Scientist: A phenylalanine sits on a helix beside a glutamate at our site on sterol carrier protein 2 from the Culex pipiens complex.

The target is: MSLKSDEVFAKIAKRLENIDPANRQVQQVYKFRITKDGKVVKNWVMDLKAVKLTESDGDAEATLIMDDEIMFAIGTGAMPAKEAMAQDKMEVEGQVELIFLLEPFIASLK

The starting antibody Fv is: VH: QVQLVQSGAEVKETGESLNISCKVSGNRFTNYAISWVRQMPGNGLEWMGRILFRDSYTNYRPSFQGHVTISADKSTSTAYLQWRSLKASDTAMYYCARQLASKYKGEYYYRTFLIWGQGTMVTVSS VL: EIVMTQSPLTLPVTPGAPASISCRSSQSLVNSNGFNYLDWYLQKPGQSPQLLIYLASYRFSGVPDRFSGSGSGTDFTLKISRVEAEDVGVYYCMQYLKLNDFGQGTRLEIK

A model of the two together, with the target as the first chain:
């Protein structure tokens, strides 16, 4: 199934290939649970310790749950992640404060 | 945008009951907490307790356990702080704050206060 | 309950000068993920508190870069590199590792 957010995760994968391991600001493990019509359609694990993105339903320190179109809006800069959370466009499981650490990384994908 | 709007100032006498409110606008999820914070005249901030909207689960600072009741109405997105019998020492400003909440390994964890209400002044005379 | 102790309780500062506020906790605020669960809030005169710093050292959105937080474990510091008139108010540290506890507050004053 082709999702709008697939474009965002492709950019993340490219960014992780070129990241300087010595200058990493965020070294946490995040999971993105992408939904359509309230149903999970794809899971991604972004492991910033191992510098790896995988399509999987693995373990993470924070899990972000949002609709495909919301993930696309966040990844393209149309909506800040904190706004998505404040307007209930995103649900978070785990260590929610780690979401705030992602904003500079997400902004850099543009 | 999410806002917390508190009920108006109250002037009461000792022994009276009181219910003050904190309405959360623009919010459709219940996976967050509302904390109540007291500020006595000329004093600092004191966390009183919180309620998680999803489960109506409450936590209290022990010194407030039994003196106040924190409750919520999910249908109106409103949290309440209630006294059955006010004391003069209850004279204070009361803030509500939306507290980040998340579930991790089967337990809820509570974090930063992102959004604060405007405060409700309660004056209790003897 | 974690006791949070701030110093000084009152801090008069000349405009443009640096300011430093200390916060000490009765037990470590470090979680297993290495982060310190300590926030700094500012309450300006007549206003509700507002978030300045979260996780000990991260500035919240819109907070000027003259504010910085540091520290780990039980000892934390908020610094203002150049105090401005709008910085007047009471600064609170708050722990959120176990329940919530505020420090007593530090009143920043312009002298």
């Amino acid at each position: 199934m082709s999702l709008k957010s697939d474009e965002v995760f492709a950019k993340i994968a490219k960014r992780l290939e070129n990241i300087d391991p010595a200058n990493r600001q965020v070294q946490q493990v995040y999971k993105f649970r992408i939904t359509k019509d309230g149903k999970v359609v794809k899971n991604w694990v972004m492991d910033l310790k191992a510098v790896k993105l995988t399509e999987s339903d693995g373990d993470a320190e924070a899990t972000l749950i949002m609709d495909d179109e919301i993930m696309f809006a966040i990844g393209t800069g149309a909506m800040p992640a904190k706004e998505a959370m404040a307007q209930d466009k995103m649900e978070v499981e785990g260590q929610v404060e780690l979401i705030f650490l992602l904003e500079p990384f997400i902004a850099s994908l543009k | 945008q999410v806002q917390l709007v508190q009920s108006g100032a109250e002037v009461k006498e000792t022994g009276e009951s009181l219910n003050i409110s904190c309405k959360v606008s623009g919010n459709r999820f219940t996976n967050y907490a509302i904390s109540w914070v007291r500020q006595m005249p000329g004093n600092g901030l004191e966390w009183m307790g919180r309620i998680l909207f999803r489960d109506s689960y409450t936590n209290y600072r022990p010194s407030f356990q039994g003196h106040v009741t924190i409750s919520a109405d999910k249908s109106t997105s409103t949290a309440y702080l209630q006294w059955r019998s006010l004391k003069a020492s209850d004279t204070a400003m009361y803030y509500c704050a939306r507290q980040l909440a998340s579930k991790y390994k089967g337990e809820y964890y509570y974090r930063t206060f992102l959004i604060w209400g405007q405060g409700t002044m309660v004056t209790v005379s003897s | 309950e974690i006791v949070m102790t701030q110093s000084p309780l009152t801090l008069p500062v000349t405009p443009g000068a640096p300011a430093s506020i200390s916060c000490r906790s009765s037990q470590s605020l470090v979680n297993s993920n290495g982060f310190n669960y300590l926030d700094w809030y500012l309450q300006k005169p007549g206003q509700s508190p507002q978030l300045l710093i979260y996780l000990a050292s991260y500035r919240f959105s819109g907070v000027p870069d003259r504010f910085s937080g540091s520290g780990s474990g039980t000892d934390f510091t908020l610094k203002i590199s150049r105090v401005e008139a709008e910085d007047v108010g009471v600064y609170y540290c708050m722990q959120y590792l176990k329940l919530n506890d505020f420090g007593q507050g530090t009143r920043l004053e312009i002298k």

Colleague: These structures and outcomes come from a prediction model, so real binding may differ. Numbering is sequential along each chain. Residues marked VH or VL are the binder's, and the rest are the target's. The template is the best design so far.

Scientist: Do VH p.Arg28Leu, p.Phe29Val and p.Lys103Leu tend to improve or spoil binding?

Colleague: They probably spoil it, by prediction. In the template, VH Arg28 and Phe29 meet Asp88, and VH Lys103 bonds backbone to backbone with Gly94. The mutant cannot be placed reliably, so the cause is unclear.

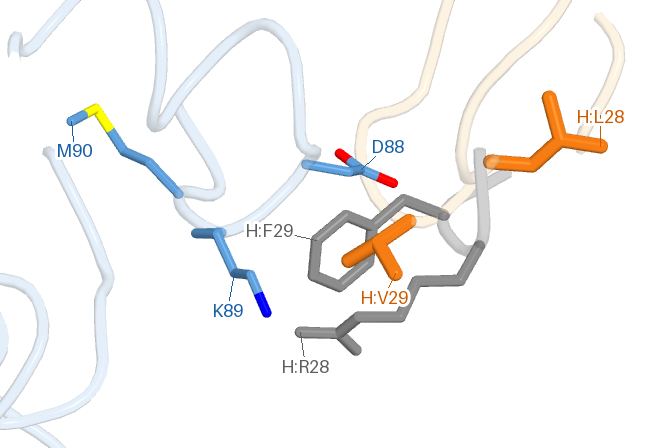
VH p.Phe29Val and p.Arg28Leu near Asp88, Lys89 and Met90, with old side chains gray, new ones orange and target residues blue. In every panel, a dashed line is a polar contact in that particular model; some don't hold up in repeat predictions, and the text doesn't count them.

Scientist: Do VH p.Leu100Asn and VL p.Tyr58Ala damage the interface?

Colleague: Yes, predicted binding suffers. VH Leu100 lies against Met85, Val96 and Phe100, and VL Tyr58 against Leu101. The new pose is uncertain, but polar asparagine and small alanine plausibly cover this greasy surface poorly.

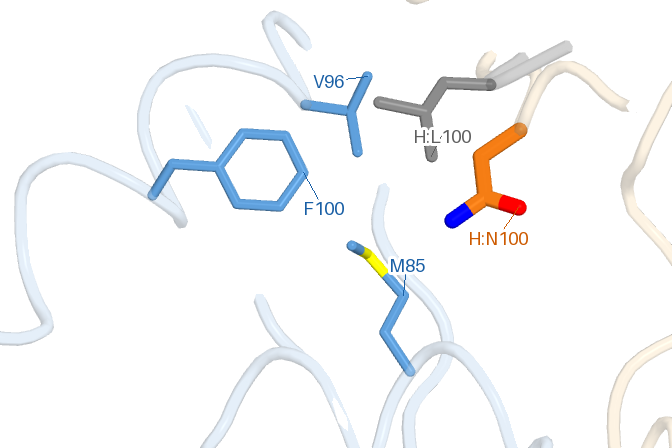
VH p.Leu100Asn overlaid on the earlier pose, with Met85, Val96 and Phe100.

Scientist: So if I introduce VH p.Tyr104Phe and VL p.Tyr54Arg, does binding go down?

Colleague: Yes, it is expected to drop. VH Tyr104 rests on Gly94 and Gln95, and VL Tyr54 on Phe100. No dependable pose emerges, so either the lost hydroxyl or a charge replacing a ring could be responsible.

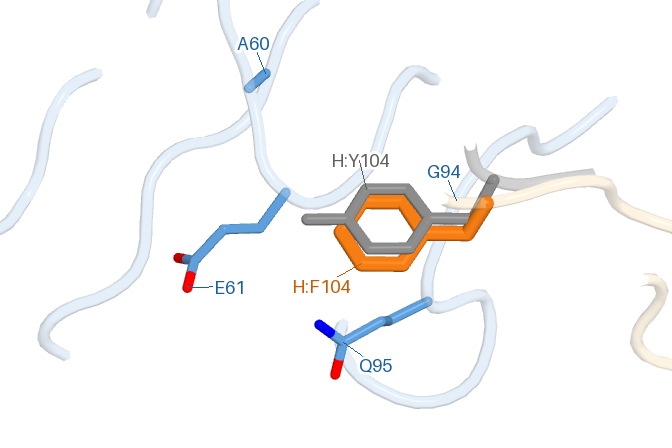
VH p.Tyr104Phe with Ala60, Glu61, Gly94 and Gln95.

Scientist: Do VH p.Phe29Arg, VH p.Ser102Val and VL p.Tyr58Gly help or hurt?

Colleague: They hurt modelled binding. They remove the rings touching Asp88 and Leu101, plus the hydroxyl that bonds to Gly94's backbone. What replaces those contacts is unresolved.

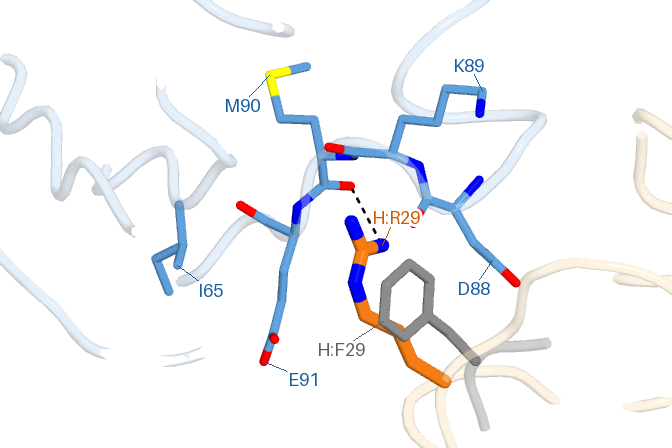
VH p.Phe29Arg with Ile65 and Asp88 through Glu91.

Scientist: Would VH p.Arg28Glu, VH p.Arg98Ala and VL p.Tyr54Asp damage the interface?

Colleague: Yes, computed binding suffers, with no trustworthy pose. VH Arg98 can no longer form its salt bridge to Asp88, and Phe100 loses a partner ring. Adding acids near an acidic surface may also cost something.

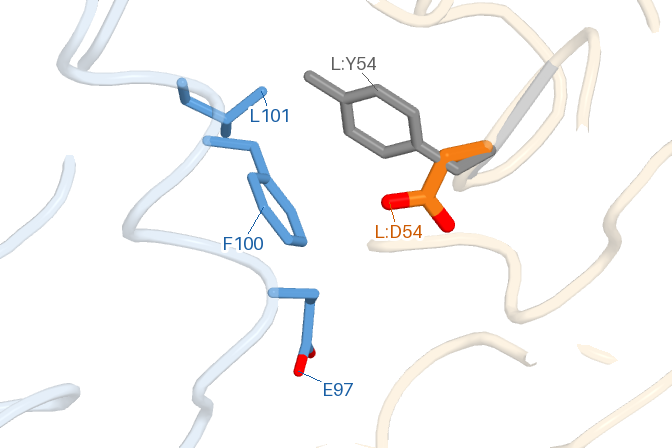
VL p.Tyr54Asp overlaid on the earlier pose, with Glu97, Phe100 and Leu101.

Scientist: With VH p.Arg111Trp, VL p.Asn33Lys and VL p.Tyr58Phe, does binding go down?

Colleague: No, it is predicted to rise, and this becomes the template. VH Trp111 gives up arginine's salt bridge to Glu97 but covers Met85, Val96 and Phe100. VL Lys33 trades Gln95 for a hydrogen bond to Gln28 and contact with Leu98, while VL Phe58 leaves Leu101 and grazes Phe100. Burying hydrophobic surface may help, though no swap is isolated.

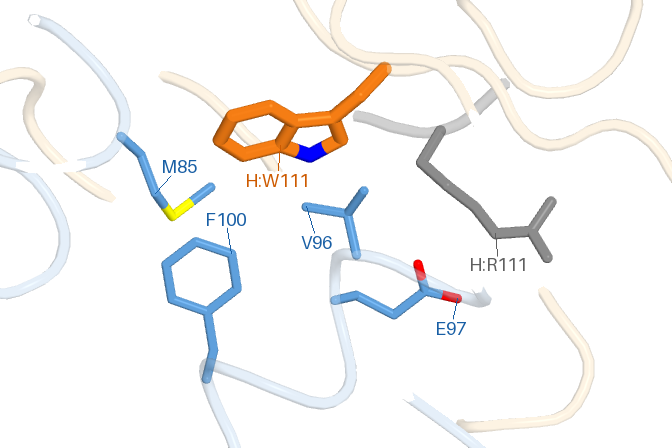
VH p.Arg111Trp with Met85, Val96, Glu97 and Phe100.

Scientist: Do VH p.Arg28Phe and VL p.Phe35Pro improve or spoil binding?

Colleague: They spoil it in the model. VH Phe28 touches Asp88 but loses the backbone bond there and the template's salt bridge to Asp67. VL Pro35 lacks the old ring's contacts with Glu97 and Leu101. Either loss could matter.

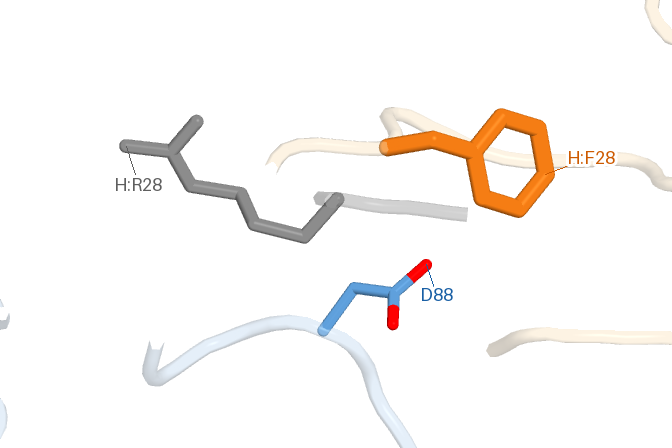
VH p.Arg28Phe beside Asp88, with the old binder overlaid on the new pose.

Scientist: Do VH p.Phe29Val, VH p.Ser102Arg and VL p.Phe35Tyr harm the interface?

Colleague: Yes, predicted binding suffers badly, and the pose is uncertain. VH Phe29 spans Asp88 through Glu91, which may be too much for valine. Arginine may also crowd Glu93 and Gly94, and tyrosine adds a hydroxyl to the ring touching Glu97 and Leu101.

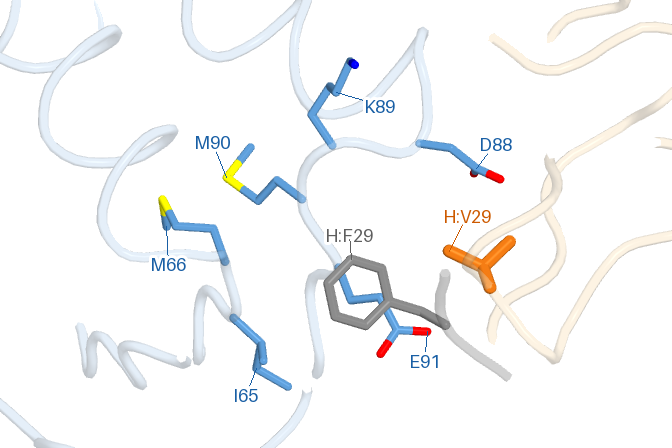
VH p.Phe29Val with Ile65, Met66 and Asp88 through Glu91.

Scientist: If I introduce VH p.Leu52Asn, VH p.Leu114Trp and VL p.Leu97Arg, does binding drop?

Colleague: No, it is expected to go up, so all join the template. VH Trp114 reaches Met85 as well as leucine's partner Ala86, perhaps filling space better. The other swapped positions make no lasting contact before or after. Elsewhere, VH Arg54 gains a salt bridge to Glu93 and VH Trp111 loses Phe100.

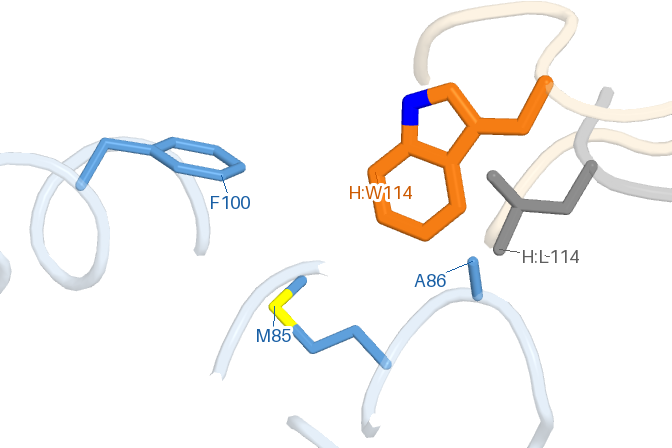
VH p.Leu114Trp with Met85, Ala86 and Phe100.

Scientist: Are VH p.Arg54Lys, p.Tyr108Trp and p.Tyr109Thr likely to improve or spoil binding?

Colleague: Neither, by prediction, so the template stays. VH Lys54 loses arginine's salt bridges to Glu91 and Glu93, while the other swaps stay clear of the target. Those bridges may be dispensable, or offset by VH Trp111 regaining Phe100.

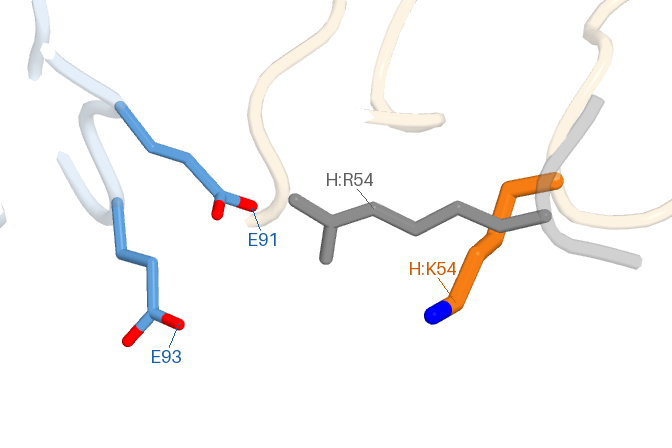
VH p.Arg54Lys with Glu91 and Glu93.

Scientist: Do VH p.Thr30Asp and p.Phe53Met damage the interface?

Colleague: No, modelled binding holds, and the template is unchanged. Neither position steadily touches the target, before or after. VH Trp114 gains Phe100, while contacts with Glu93 and Glu61 fade.

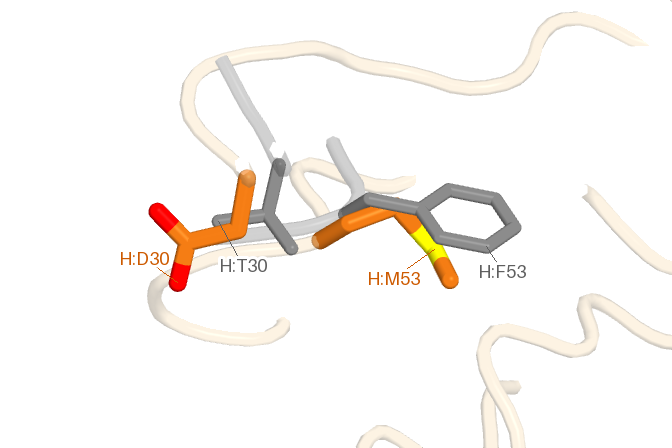
VH p.Thr30Asp and p.Phe53Met, with no target residue close enough to draw.

Scientist: Does binding go down with VH p.Arg28Glu, VH p.Leu100Asn and VL p.Leu55Gly?

Colleague: Yes, it is predicted to fall. VH Glu28 keeps the backbone bond to Asp88, but VH Asn100 only brushes Met85, whereas leucine lies on Val92 and Val96. VL Gly55 loses Glu97 and Phe100. Thinner hydrophobic packing is a plausible cause.

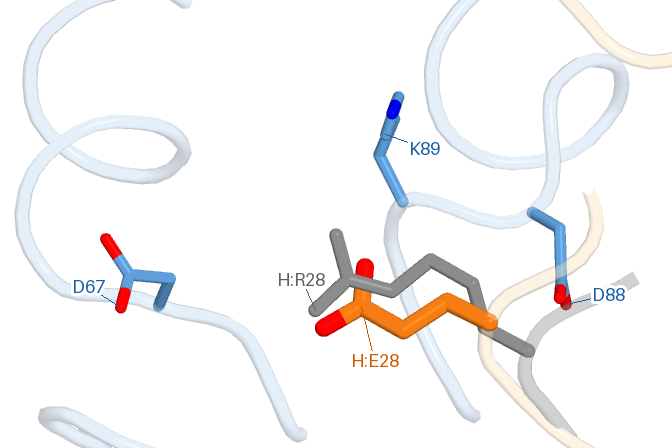
VH p.Arg28Glu with Asp67, Asp88 and Lys89.

Scientist: Do VH p.Tyr104Glu, VL p.Tyr37Thr and VL p.Tyr54Phe improve or spoil binding?

Colleague: They spoil computed binding severely, and the pose shifts. VH Glu104 loses tyrosine's contacts with Glu61, Gly94 and Gln95, and VL Thr37 loses the hydrogen bond to Glu97. VL Phe54 still meets Phe100, so the other swaps look more suspect.

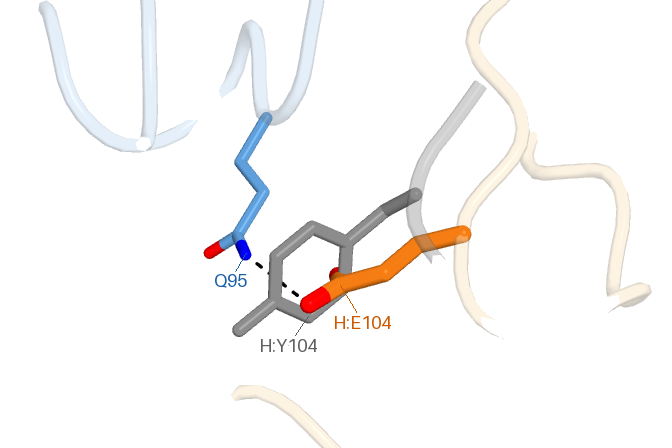
VH p.Tyr104Glu near Gln95, with the old binder overlaid on the new pose.

Scientist: Would VH p.Thr30Asp, p.Ser102Ala and p.Tyr109Thr damage the interface?

Colleague: No, predicted binding benefits, and the template takes all three. VH Ala102 exchanges serine's contacts with Glu93 and Gly94 for nonpolar packing on Val92. The other swaps make no steady contact and appear in earlier neutral mutants, which suggests, without proving, that alanine helps.

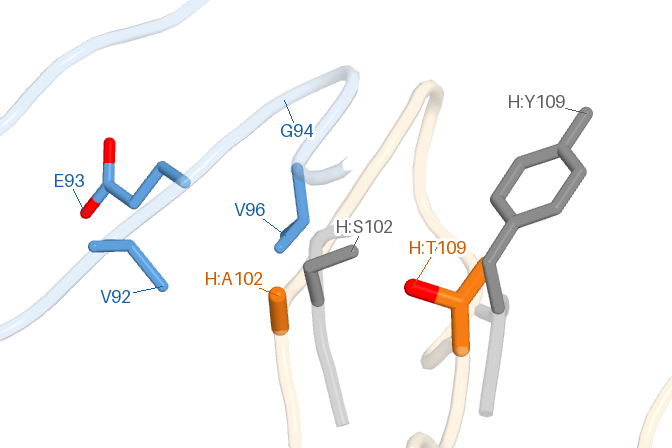
VH p.Ser102Ala and p.Tyr109Thr with Val92, Glu93, Gly94 and Val96.

Scientist: So if I add VH p.Phe53Met and p.Tyr108Trp, does binding go down?

Colleague: No, it is expected to rise, making this the template. VH Asn31 gains a hydrogen bond to Glu91, but neither swapped position holds the target before or after, so direct contacts don't explain it.

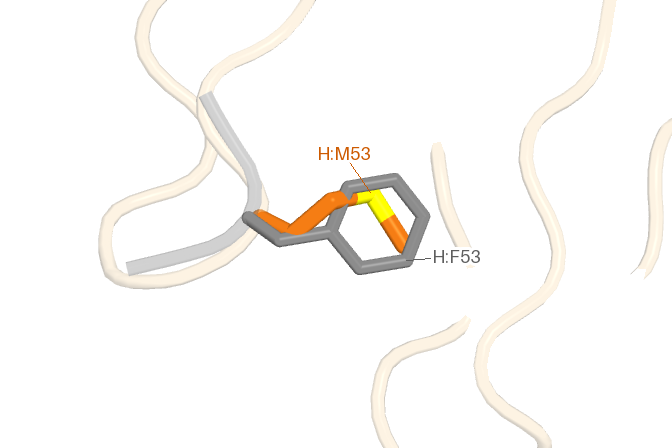
VH p.Phe53Met, with no target residue close enough to draw.

Scientist: Which design is best overall?

Colleague: That last mutant, predicted to bind far better than the start, with moderate confidence in its interface.

Its sequence is: VH: QVQLVQSGAEVKETGESLNISCKVSGNRFDNYAISWVRQMPGNGLEWMGRINMRDSYTNYRPSFQGHVTISADKSTSTAYLQWRSLKASDTAMYYCARQLAAKYKGEWTYWTFWIWGQGTMVTVSS VL: EIVMTQSPLTLPVTPGAPASISCRSSQSLVNSKGFNYLDWYLQKPGQSPQLLIYLASFRFSGVPDRFSGSGSGTDFTLKISRVEAEDVGVYYCMQYRKLNDFGQGTRLEIK

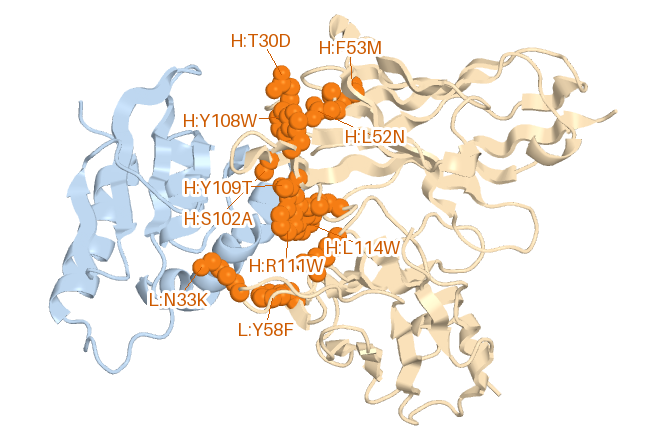
The final complex, target pale blue and binder pale orange, with side chains changed from the start as orange spheres.

Scientist: What does this target want from a binder?

Colleague: The predictions favor hydrophobic cover over Ala86, Val96, Phe100 and Leu101: tryptophans at VH 111 and 114, leucines at VH 100 and VL 55, and rings at VL 35, 54 and 58. Around Asp88 they favor VH Arg28, Phe29 and Arg98. Along Val92 to Gln95 they favor tyrosine at VH 104 and a small residue at VH 102.

They disfavor shrinking those rings and leucines, putting acids at VH 28, VH 104 or VL 54, or enlarging VH 102. Since the swaps come in groups, each single preference remains an inference.